Side-chain edits to a nanobody directed at a bacterial aldehyde-activating protein

The target was a bacterial aldehyde-activating protein, possibly a single domain of it: MKGSCACGNIQYELKDKFLIANYCHCSTCRKVHGAAFGTFGHAKAEAFQWIQGEESLIGYRSSEGNVRNFCQICGSNMPSVFAEINYVRIPLATLDDDPETKPVVHLYVKSKVPWFEIADTLPQYPEVVDLREWV

The binder, a nanobody numbered sequentially along its chain, began as: EVQLVESGGRLVRTGGSLRLSCAASGLTPIGPLGSWFRQAPGKEREVVADIVLLTGKTWHADFVKGRFTISRDNAKNTVYLQMNSLKPEDTAVYYCARLSFFGDRNPVHWGQGTQVTVSS

Folding the sequences together gives this model.
């Protein structure tokens, strides 16, 4: 499956399915995306490649070890690659193909904007999932 | 903050078996993956296996496929690595990790490591 930035300068490909996907309502994700929430797919970096425009990426360090990439031309959020741990995080909204994998959980709901209502039946967590509850 | 504690590493003979455990304490950040890595002397750390903590889907590196199995017990907040048919080249410090790429958090939490030694 392929994705791109809004101006088309940066293009990428993921040659496998996402392991999991989620909604994130944390304030950083909302502000970085300029949206009510962020959506992310999580995959193995070995299945990921930049097709073109990698030189146009710029990074923003939002926390220790968490660098968020953007297109320096149009500002679109782009994938973050963590090769040392064989991991890539992809903003789902930048995909040009249907990933088939849908978000399964809402995280950081305590930071959800008051003007957006979650209308689905997916699990919601104030911050992160309590694994003891996920049987 | 999450603390990860590995256990179960020891000396075993070639062809032997071990089970490593990685217990997490505190509020567990949900990353997509629980992982095992290893680092042999003079070599870089390499990923051995992953498990999607929410779904149980697994991935294993080719060099351990068919011999090692990652699993989890969410009620105990624990990830396991069952290692069978051990070889001398499996000798390494084994590290567990949790990948927590949700929100504005540190993407990886590492354990302290547990030594596995496989004798001829």
């Amino acid at each position: 499956m392929k994705g791109s930035c809004a101006c088309g300068n940066i293009q990428y490909e993921l040659k496998d399915k996402f392991l999991i996907a989620n909604y994130c309502h944390c304030s950083t994700c909302r502000k970085v995306h300029g949206a009510a929430f962020g959506t992310f797919g999580h995959a193995k970096a070995e299945a990921f490649q930049w097709i073109q425009g990698e030189e146009s990426l710029i990074g923003y360090r939002s926390s220790e070890g968490n660098v968020r990439n953007f297109c320096q031309i149009c500002g679109s959020n782009m994938p973050s690659v963590f090769a040392e741990i064989n991991y890539v995080r992809i903003p789902l909204a930048t995909l040009d193909d249907d990933p088939e994998t849908k978000p399964v959980v809402h995280l950081y709901v305590k930071s959800k904007v008051p003007w957006f209502e979650i209308a689905d039946t997916l699990p919601q967590y104030p911050e992160v999932v309590d694994l003891r509850e996920w049987v | 903050e999450v603390q990860l504690v590995e256990s179960g590493g020891r000396l075993v003979r070639t062809g032997g078996s071990l089970r490593l455990s990685c217990a997490a304490s505190g509020l567990t950040p949900i990353g997509p993956l629980g992982s095992w890595f290893r680092q042999a002397p003079g070599k870089e750390r390499e990923v051995v296996a992953d498990i999607v903590l929410l779904t149980g889907k697994t991935w294993h590196a080719d060099f351990v496929k068919g011999r090692f199995t990652i699993s989890r017990d969410n009620a105990k907040n624990t990830v396991y690595l069952q290692m069978n048919s051990l070889k001398p080249e499996d000798t390494a410090v084994y590290y567990c990790a949790r990948l927590s790429f949700f929100g504005d958090r540190n993407p990886v939490h590492w354990g302290q490591g547990t030594q596995v030694t496989v004798s001829s």

All structures and effects on binding were computed, and none was measured.

The first round made the edit F102G in CDR3, and the predicted effect was positive. Phe102 had rested against the target's Leu107 and Tyr108, whereas glycine only grazed Cys24 and Tyr108. Since the design improved despite losing packing, the ring may have crowded the site, or the loop may have benefited from glycine's flexible backbone. The edit was kept.

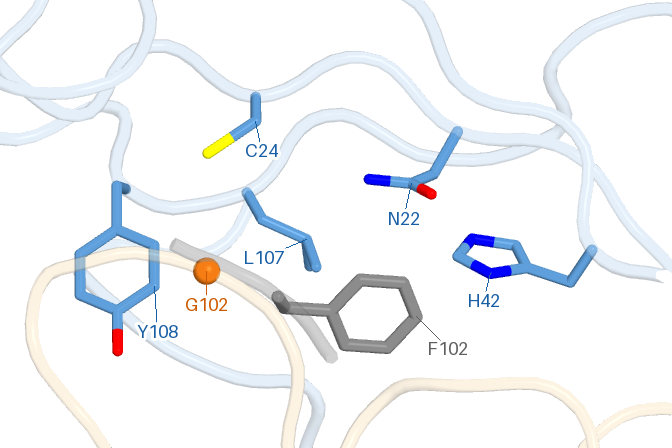
F102G near target Cys24, Leu107 and Tyr108, with the old side chain gray, the new residue orange and the target's residues blue. In every panel, a dashed line is a polar contact in that particular model; some don't hold up in repeat predictions, and the text doesn't count them.

The second round tried L54F in CDR2, which ranked lower than the best design so far. Phenylalanine retained leucine's contacts with the target's Ile20, Val129 and Trp134 and added Leu131. However, the binder's Val52 lost target Ile20, and its Asn74 lost a hydrogen bond to the Trp134 backbone, suggesting that the ring displaced its neighbours. Leucine stayed.

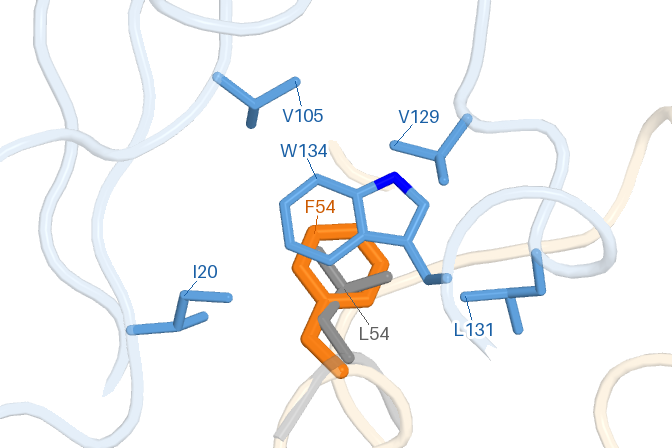
L54F among target Ile20, Val129, Leu131 and Trp134.

With L27V in CDR1 and V52M in CDR2, the modelled interaction became weaker. Neither residue at position 27 touched the target consistently, and methionine met the same target Leu19 and Ile20 as valine had. Elsewhere, the binder lost the Asn74 hydrogen bond and the contact of its Pro107 with target Gly65. The effects of the edits could not be separated, and both were dropped.

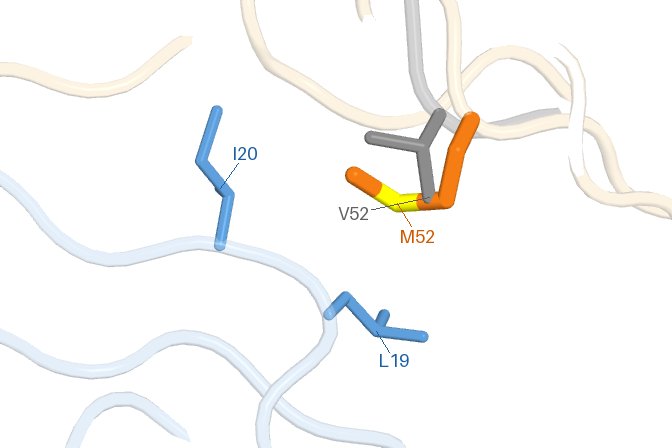
V52M beside target Leu19 and Ile20.

The fourth round combined R98Y and G103R in CDR3, and the variant ranked far lower. Arg98 had lightly touched target Leu131, while Gly103 had lain close to target Cys24, Cys26, Asn66, Arg68 and Tyr108. The variant could not be placed reliably on the target and was discarded. Arginine may have lacked room, although the tyrosine could equally have disturbed the loop.

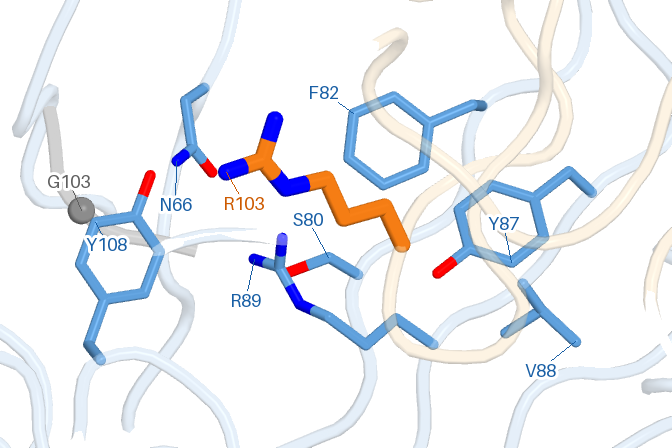
G103R laid onto the earlier design's pose, near target Asn66, Phe82, Tyr87 and Arg89.

Next came L53W in CDR2 with N106L in CDR3, a pair that underperformed in silico. Tryptophan kept the contact with target Leu131 and also reached Trp134, while Leu106, like asparagine, only skimmed the target's Glu64 and Gly65. The binder's Asp104 gained a salt bridge to target Arg68, but its Asn74 and Pro107 lost their packing against Leu131 and Asn66, respectively. The losses may have outweighed the gains, and neither edit was retained.

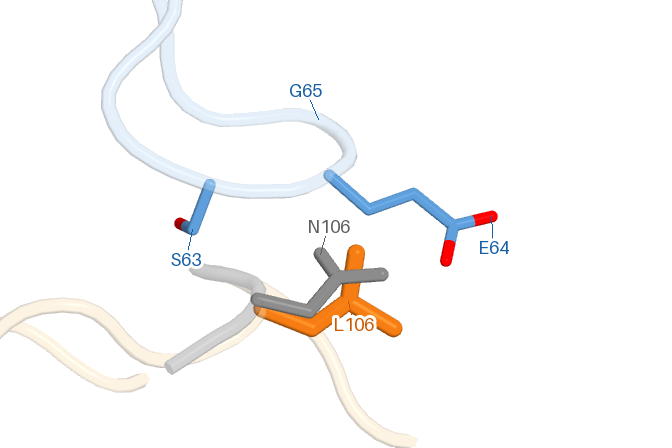
N106L next to target Ser63, Glu64 and Gly65.

The CDR3 edit L99Y made the nanobody less likely to bind, by the model. Leucine had leaned on target Tyr87. Tyrosine did so too, and it both packed against target Ile85 and donated a hydrogen bond to its backbone. Other contacts appeared, and apart from the loss of the binder's Asn74 hydrogen bond, little explained the decline. The edit was dropped.

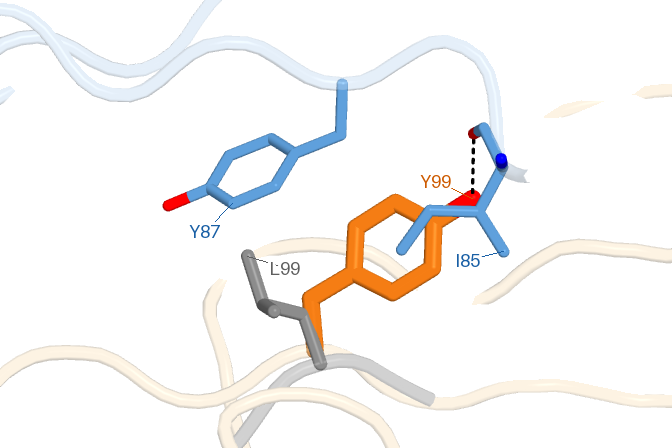
L99Y with target Ile85 and Tyr87.

The seventh round paired L27M in CDR1 with L54Y in CDR2, and the predicted effect was negative. Methionine reached target Arg132, where leucine had made no lasting contact, and tyrosine added target Val104 and Val105 to the existing partners of position 54. These gains did not explain the result, though it echoed the earlier aromatic edit there. Both leucines remained.

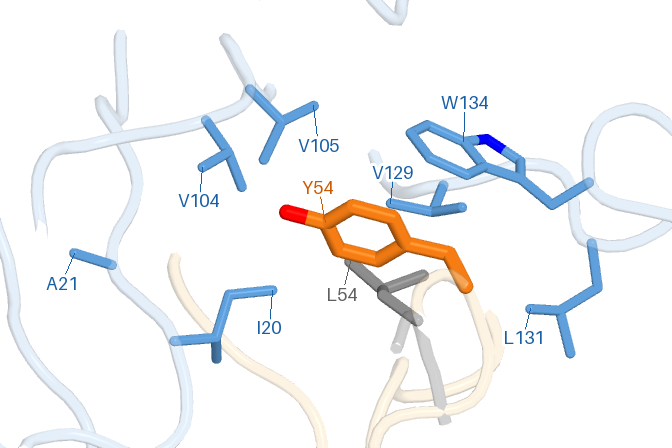
L54Y among target Ile20, Val104, Val105, Val129 and Trp134.

After F101T in CDR3, the modelled interaction was weaker. The ring had lain against target Asn22 and His42, whereas threonine met His42 and Leu107, and the binder's Val108 came away from target Ile85. A short, polar side chain probably covered these target strands less well, and it was not adopted.

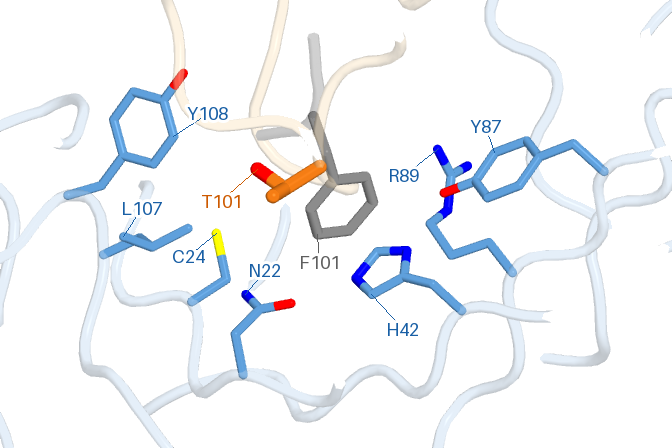
F101T near target Asn22, His42 and Leu107.

The ninth round joined T28M in CDR1 to F101A in CDR3, with a strongly negative predicted effect. Methionine lost threonine's faint contact with target Val128, and alanine touched target Leu107 in place of Asn22 and His42. The nanobody shifted, and its Val52, Leu53 and Leu54 each lost a hydrophobic contact. Loss of bulk at position 101 was a plausible cause, but T28M could have contributed. Both were discarded.

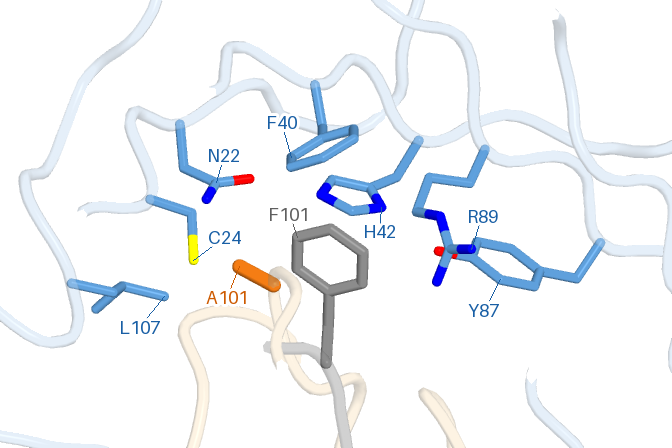
F101A facing target Asn22, His42 and Leu107.

The CDR3 edits L99I and N106V together outperformed the best design so far in silico. Position 99 traded target Tyr87 for Ile85, and valine settled against target Phe82 and Tyr87, where asparagine had merely brushed the loop from Ser63 to Gly65. The backbones of the binder's Gly102 and Gly103 gained hydrogen bonds to target Asn22 and Arg89, respectively. The branched, nonpolar side chains may have seated CDR3 better on this hydrophobic patch. The binder's Asn74 hydrogen bond was lost here too, so it appeared dispensable. Both edits were carried forward.

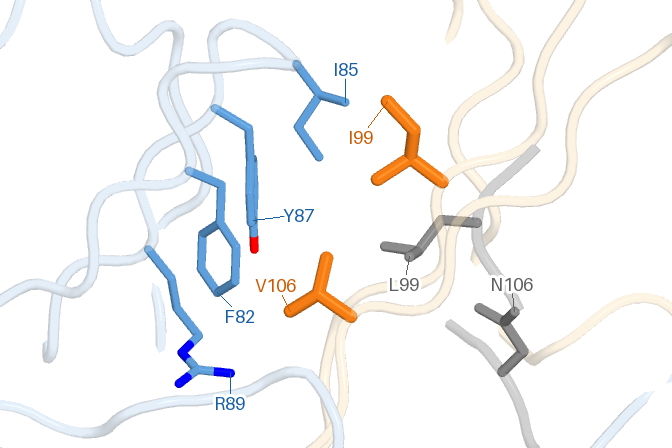
N106V and L99I near target Phe82, Ile85, Tyr87 and Arg89, with the old binder laid onto the new pose.

In the eleventh round, R105P in CDR3 ranked lower. Arginine had packed against target Ser63, which proline scarcely reached, and both newly gained backbone hydrogen bonds disappeared. Proline's rigid ring may have distorted the loop, and the edit was rejected.

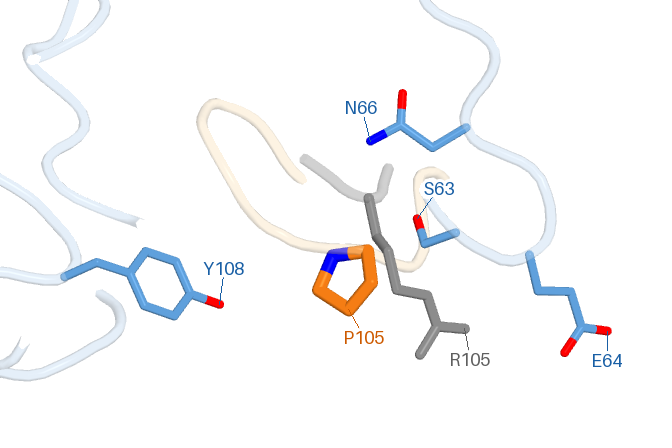
R105P beside target Ser63, Glu64, Asn66 and Tyr108.

At the same position, R105L also underperformed in silico. Leucine made only glancing contact with target Ser63 and its surroundings. The nanobody moved, gaining some contacts but separating its Ile30 from target Leu107 and Val129, and its Lys57 from Leu19. The two variants suggested that long, polar arginine suited this largely polar surface better, and it stayed.

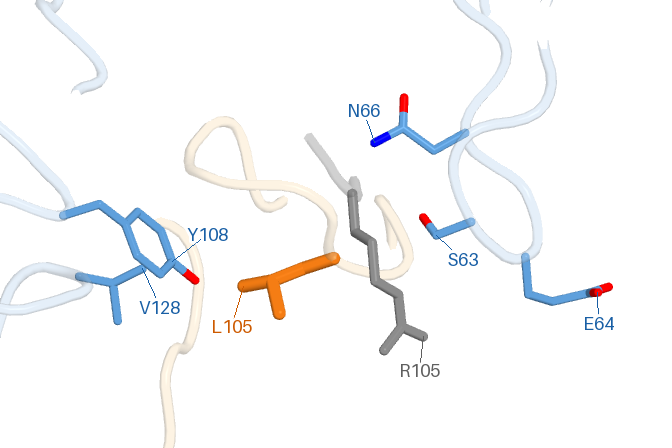
R105L near target Ser63, Asn66, Tyr108 and Val128.

Combining L33I in CDR1 with F101L in CDR3 weakened the modelled interaction. Position 33 moved from the edge of target Leu19 onto Tyr87. Leu101 kept the ring's contacts with target Ile20 and His42, added Asn22 and Leu107, and formed backbone hydrogen bonds to Asn22 and His42. Against this, the binder's Ile30 lost packing and its Gly102 lost the bond to Asn22. These mixed changes gave no clear explanation, and the pair was set aside.

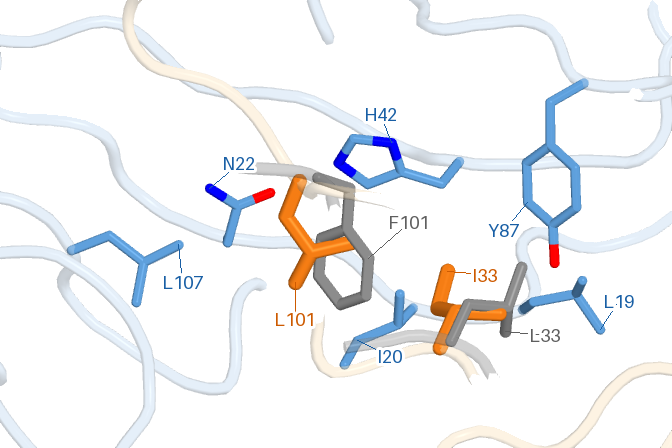
F101L and L33I among target Leu19, Asn22, His42 and Tyr87.

The fourteenth round paired F101L with P107T, both in CDR3, and the design became more likely to bind, by the model. Leucine lay against target His42 and Tyr87 instead of Ile20 and His42, while position 107 had no stable contact before or after. The nanobody repositioned, bringing its Leu33 and Asp50 onto target Tyr87, the latter with a hydrogen bond, although its Ile30 again lost packing. Removing proline may have let the loop adjust, but neither edit was tested alone. Both were kept.

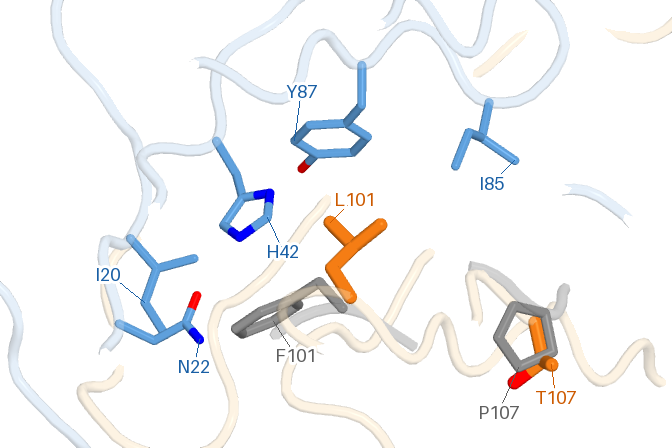
F101L and P107T with target Ile20, His42, Ile85 and Tyr87.

With P29S in CDR1 and S100N in CDR3, the ranking was essentially unchanged. Serine loosened proline's contact with target Val128, while Asn100 packed against that same valine, which Ser100 had only grazed. The changes may have offset each other, and neither was adopted.

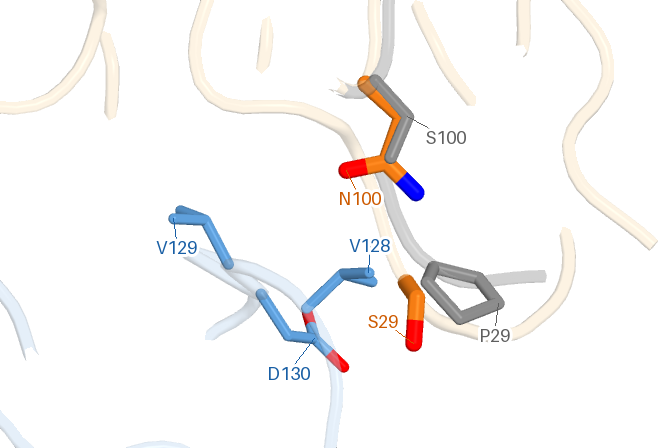
P29S and S100N beside target Val128, Val129 and Asp130.

The sixteenth round introduced L27I in CDR1 and G102A in CDR3, and the predicted effect was negative. Isoleucine lost leucine's marginal contact with target Arg132. Alanine touched target Leu107 but gave up glycine's backbone hydrogen bond to Asn22. This fitted a preference for glycine at position 102, although L27I may have played a part. Both edits were dropped.

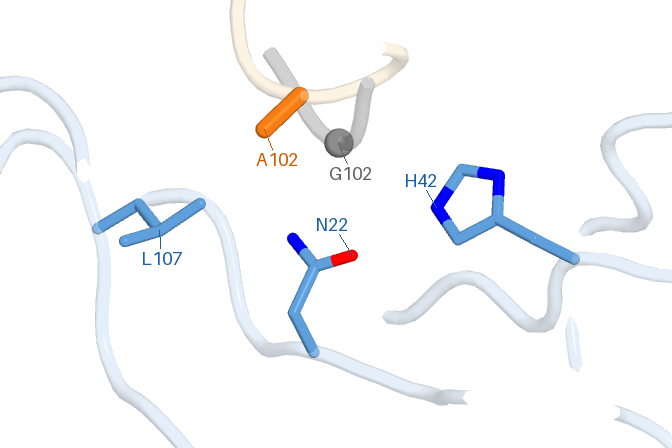
G102A near target Asn22, His42 and Leu107.

The best design overall carried L99I, F101L, F102G, N106V and P107T, and ranked far higher than the start, with a confidently predicted interface: EVQLVESGGRLVRTGGSLRLSCAASGLTPIGPLGSWFRQAPGKEREVVADIVLLTGKTWHADFVKGRFTISRDNAKNTVYLQMNSLKPEDTAVYYCARISLGGDRVTVHWGQGTQVTVSS

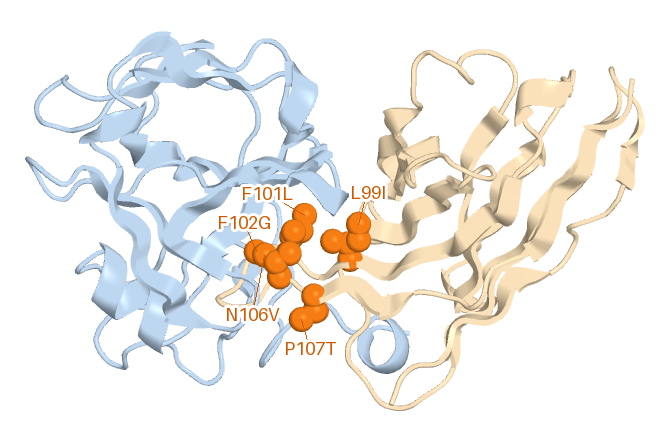
The final complex, with the target pale blue, the binder pale orange and the side chains that differ from the start as orange spheres.

The predictions favored a binder that covered the target's Phe82, Ile85, Tyr87 and His42 with hydrophobic side chains, supplied here by Leu33, Phe37, Ile99, Leu101 and Val106. Leu101 was favored in the company of Thr107, but not of Ile33. The binder's Val52 and Trp59 covered a second patch around target Leu19. Polar anchoring came from the backbone of Gly102 and from two acidic binder residues, Asp50 and Asp104, which formed salt bridges with target Lys44 and Arg68, respectively. The predictions also favored keeping arginine at binder position 105 and, less certainly, glycine at 103. They disfavored aromatic rings at 54, 99 and 102, small side chains at 101, and proline or leucine at 105. Bulkier residues often added contacts yet ranked lower, so fit appeared to matter more than size.